# Nanobody variants against a Bacteroidota Aha1-like protein

A tryptophan sits in a loop of our target, between proline neighbours on one side and a short strand bearing an aspartate on the other, with a helical surface nearby. The protein is an Activator of Hsp90 ATPase homologue 1/2-like C-terminal domain-containing protein from Bacteroidota, and the binder is a 115-residue nanobody. All structures and binding effects here are predicted by a model, not measured in experiments.

Target: MMKRETVFSKDLPNKRLTVVREFDAPLELVWKAWTRSDMLDQWWAPKPWRAETKTMDFREGGFWLYCMKGPNGDHAWCRVDFKTIAPYQRITTGVSFCDEEGNKNPDMPTMDWRKEFSQSGDVTTVRVEISFPREADMETIIQMGFQEGFTAGLGNLDEYLQQYDQAGAVRAK

Starting nanobody: QLQLVESGGGLVQAGGSMRLSCAASRNVRHYFMGWHRQAPGKQRELVAKIQGDETDYADSVKGRFTISRDNTKNTVYLQMNSLKVEDTAVYYCAADTRLLPLAYWGQGTQVTVSS

Residues are numbered sequentially along each chain, not by an antibody scheme. Each mutant is compared with the parent, meaning the best design so far.

1. Q: What does R98→P do in CDR3? A: The mutant is more likely to bind, by the model, and becomes the parent. Arginine rests against target A76 and F97; proline keeps A76 and meets the loop tryptophan, W49. Its compact ring may suit that aromatic surface and stiffen CDR3.

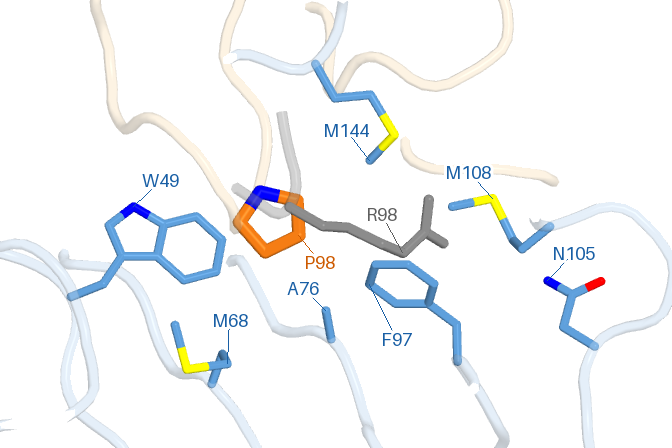
R98→P near target W49, A76 and F97, with the old side chain gray, the new one orange and target residues blue. The close-ups each come from a single predicted structure, whose polar contacts are dashed; the description keeps to bonds found in a majority of the models.

2. Q: What about L99→W next door? A: Predicted binding is about the same, so the parent stays. Leucine sits among target F97, I141, M144 and F146. Tryptophan keeps these and adds G145 and G149, but leucine apparently covers this hydrophobic patch well enough.

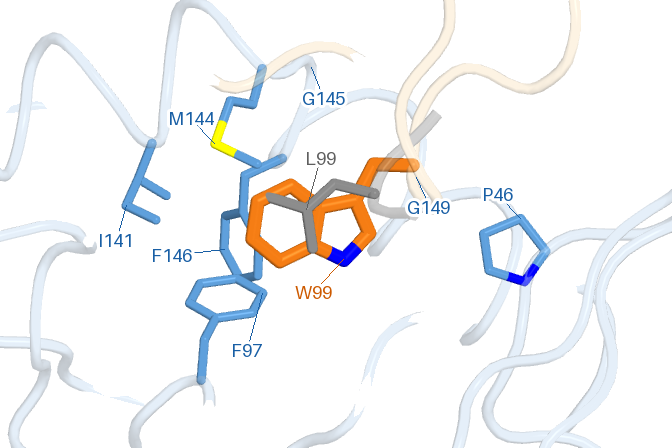
L99→W among target F97, I141, M144 and F146.

3. Q: How does T97→Y in CDR3 fare? A: The model finds it far less likely to bind, and it is dropped. Threonine lies against target M144 and hydrogen-bonds to its backbone. The tyrosine mutant cannot be placed reliably, so crowding by the large ring is only a guess.

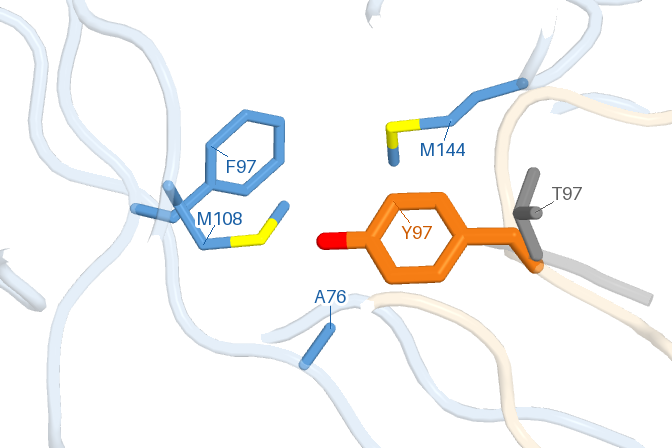
T97→Y near target F97, M108 and M144.

4. Q: What happens with Y31→F in CDR1? A: The mutant is about as likely to bind, by the model, and the parent stays. Removing the hydroxyl loses a hydrogen bond to the backbone of target Q143, leaving the ring grazing Q143 and M144. That bond seems to contribute little.

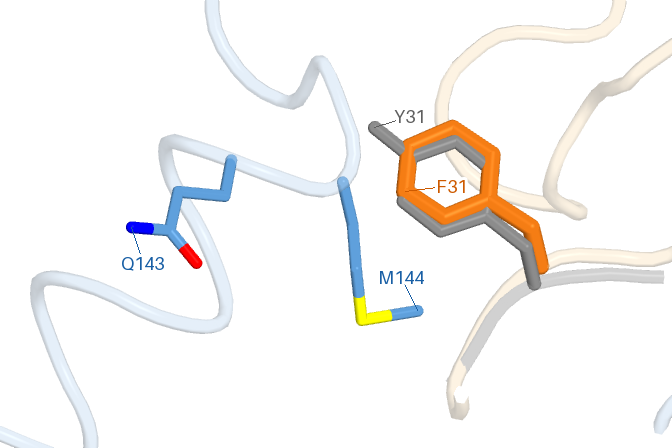
Y31→F beside target Q143 and M144.

5. Q: What if R29→K in CDR1 joins D96→S and L102→M in CDR3? A: Binding is predicted to be more likely, and all three are carried forward. Serine removes a negative charge near target D74, plausibly easing repulsion. Binder position 29 loses a faint contact with target D107, and neither residue at 102 has a steady partner. Elsewhere, the backbones of binder T97 and L99 gain hydrogen bonds to target W49 and G149, while binder L100 and P101 lose some packing. No single change can take the credit.

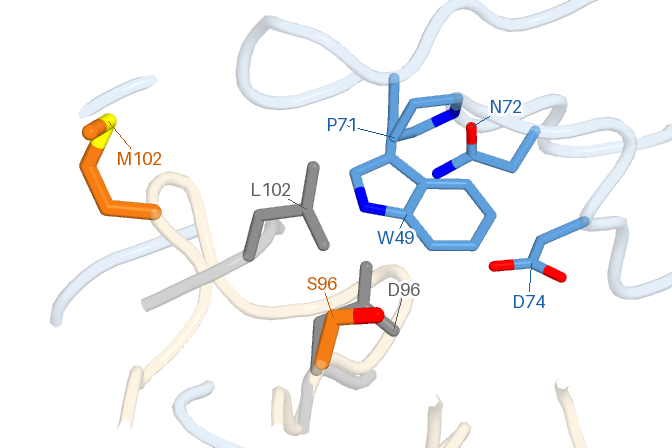
D96→S and L102→M near target W49, P71, N72 and D74.

6. Q: How does M102→G play out in CDR3? A: This mutant is far more likely to bind, by the model, and takes over as parent. Methionine has no lasting contact, whereas glycine forms a backbone-to-backbone hydrogen bond with target K47. Binder L99 and P101 also gain packing against target F97 and P46, respectively. Glycine's small size and flexibility probably let the loop settle closer.

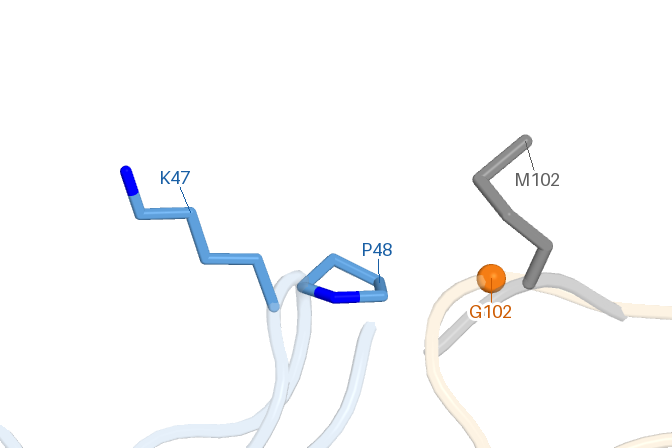
M102→G beside target K47 and P48.

7. Q: What comes of Y31→F in CDR1 with S96→W and G102→R in CDR3? A: Modelled binding becomes far less likely, and the parent stays. Tryptophan hydrogen-bonds to target D74, which serine only brushes, and arginine forms a salt bridge with target E148. However, the bond to target K47 disappears, as do those from binder positions 26 and 31 to target Q143. Y31→F alone is neutral in an earlier parent, so suspicion falls on the CDR3 pair.

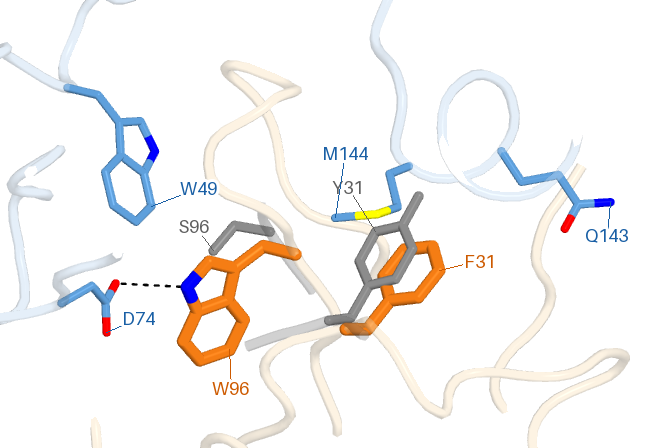
Y31→F and S96→W with target W49, D74, Q143 and M144.

8. Q: What does F32→T do in CDR1? A: It leaves the nanobody less likely to bind, by the model, and is not kept. Phenylalanine lies against target W49 and D74, while threonine only skims D74. The short side chain presumably cannot replace the ring's contact with the tryptophan.

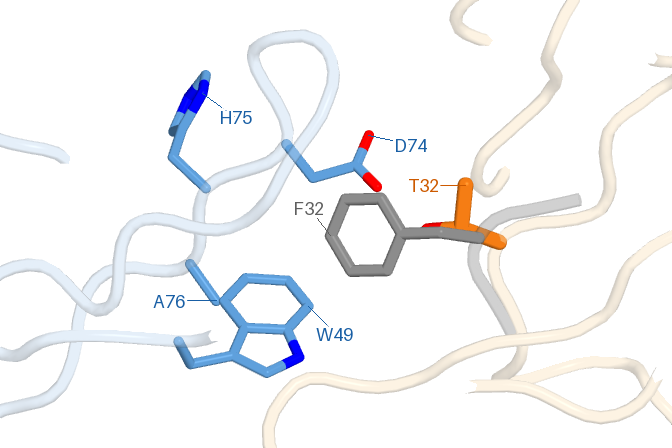
F32→T near target W49, D74, H75 and A76.

9. Q: How about R26→T in CDR1 with P98→S and G102→F in CDR3? A: The model rates the mutant far less likely to bind, so it is set aside. Threonine still hydrogen-bonds to target Q143, and serine keeps proline's contacts with target W49 and M68. Phenylalanine trades the bond to target K47 for packing against E148, and the nanobody shifts. Losing the glycine may be responsible, though that change is not isolated.

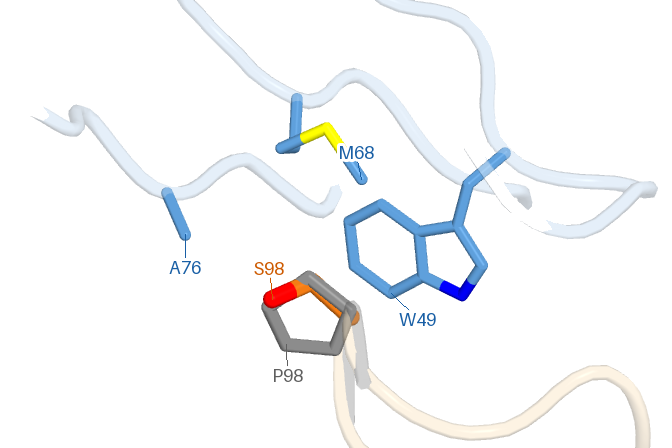
P98→S near target W49, M68 and A76.

10. Q: What follows from R26→Y and F32→Y in CDR1 plus L100→Y in CDR3? A: The mutant is less likely to bind, by the model, and the parent stays. Each position keeps its partners, while Y32 adds a hydrogen bond to the backbone of target H75 and Y100 reaches target E148. Binder L99 does lose target F97, but the contacts do not clearly explain the decline.

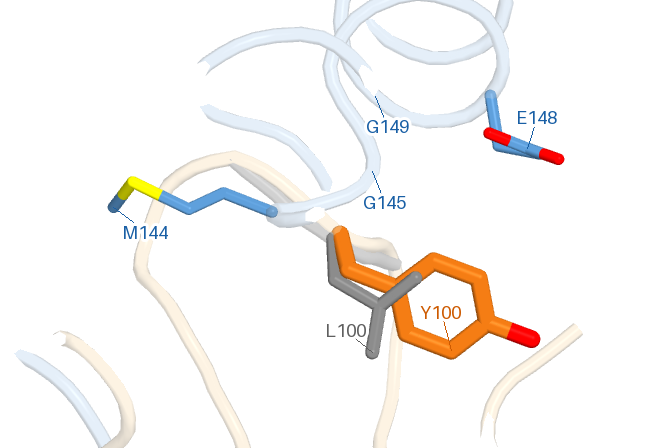
L100→Y near target M144, G145, E148 and G149.

11. Q: What about H30→E in CDR1 with T97→M and P98→F in CDR3? A: Binding is far less likely, by the model, and none is kept. The nanobody docks differently. Position 30 leaves target M108, T140 and M144 for P48, W49, P71 and N72, and position 97 loses its hold on target M144. Phenylalanine finds a broad hydrophobic patch including target W44, F146 and F150, which apparently does not compensate.

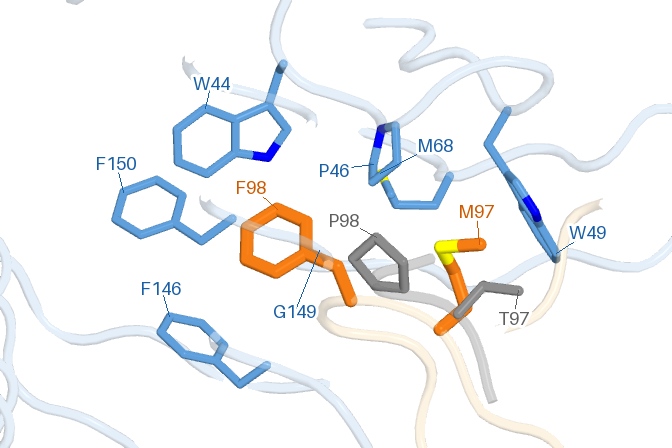
P98→F and T97→M near target W44, W49 and F146, with the old binder overlaid on the new pose.

12. Q: How does R26→S in CDR1 fare? A: The predicted chance of binding hardly moves, and the parent stays. Arginine lies against target Q143 and bonds to its backbone. Serine makes only glancing contact, but the backbone of binder N27 picks up a hydrogen bond to Q143, which may offset the loss.

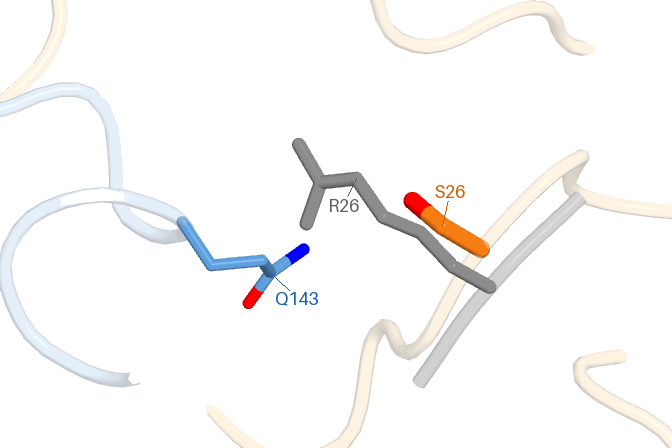
R26→S beside target Q143.

13. Q: What does Y31→F do in the current parent? A: The mutant is again about as likely to bind, by the model, and tyrosine stays. The hydrogen bond to target Q143 goes, but the ring rests against Q143 and M144, suggesting that packing matters more than the hydroxyl.

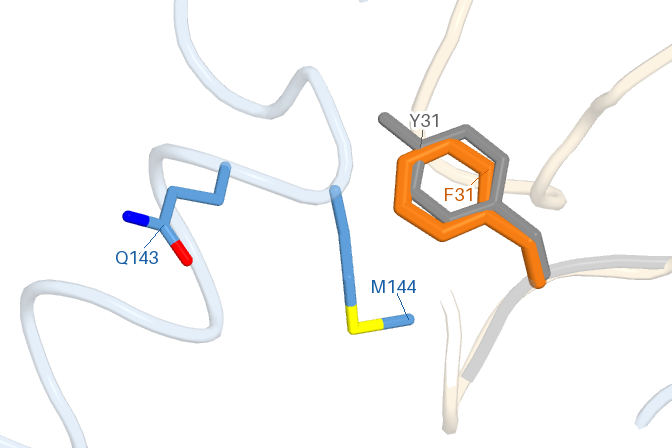
Y31→F with target Q143 and M144.

14. Q: And Y31→I at the same spot? A: The model makes this mutant far less likely to bind, and it is dropped. Isoleucine holds neither target Q143 nor M144, and binder T97 also loses M144. A new salt bridge from binder R26 to target E148 does not rescue it. An aromatic ring at 31 may help seat CDR3 as well as CDR1.

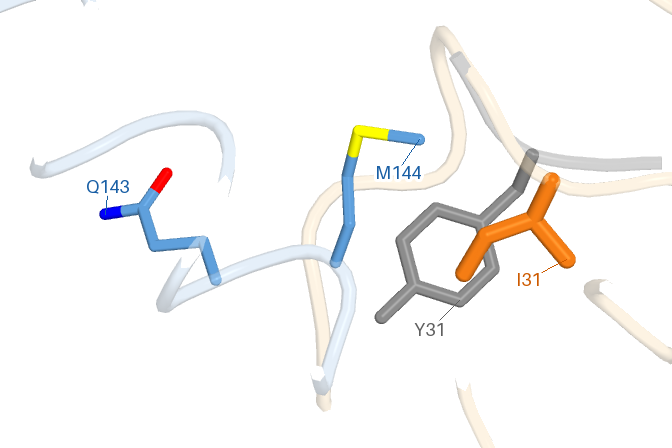
Y31→I beside target Q143 and M144.

15. Q: What happens with R26→K, Y31→V and F32→Y, all in CDR1? A: Predicted binding is far less likely, and the parent stays. Lysine and valine both let go of target Q143, and binder L99 loses target F97, although Y32 adds a bond to the backbone of target H75. Valine's resemblance to isoleucine points to the missing ring at 31, but the other changes may contribute.

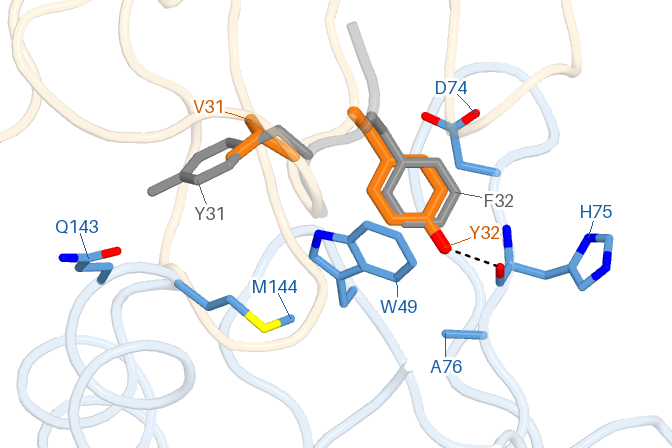
F32→Y and Y31→V with target W49, D74, H75, Q143 and M144.

The best design overall is mutant 6, which carries R29→K, D96→S, R98→P and L102→G. By the model, it is far more likely to bind than the starting nanobody, and its interface is predicted with confidence.

Final nanobody: QLQLVESGGGLVQAGGSMRLSCAASRNVKHYFMGWHRQAPGKQRELVAKIQGDETDYADSVKGRFTISRDNTKNTVYLQMNSLKVEDTAVYYCAASTPLLPGAYWGQGTQVTVSS

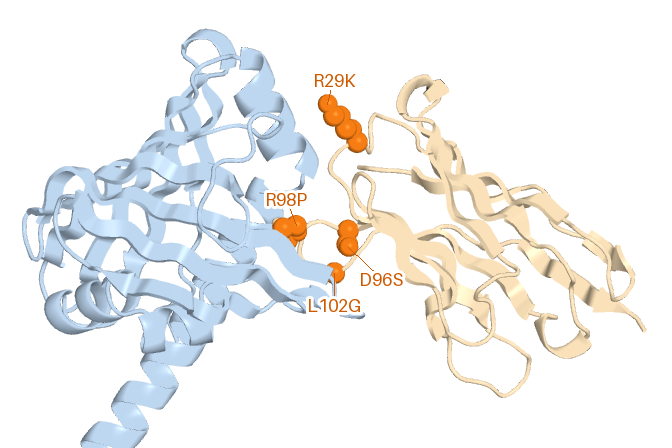
The final complex, with the target pale blue, the binder pale orange and side chains that differ from the start as orange spheres.

So what does this target want? The predictions favor a CDR3 that spans the target's W49 loop and the helical surface around M144, using backbone hydrogen bonds as well as packing. On the binder, that means a small threonine at 97, proline at 98, a hydrophobic residue at 99, where leucine suffices, and glycine at 102 beside target K47. A small neutral residue at 96 also appears to suit the acidic target D74, though that evidence comes from a combined change.

In CDR1, the predictions favor tyrosine or phenylalanine at 31 and phenylalanine at 32, while 26 tolerates serine. Binder H30 adds packing around target M144, and binder K49 in CDR2 forms a salt bridge with target D74. The model argues against short branched residues at 31 or 32, tyrosine at 97, and combinations that put bulk at 102, even when they bring new contacts.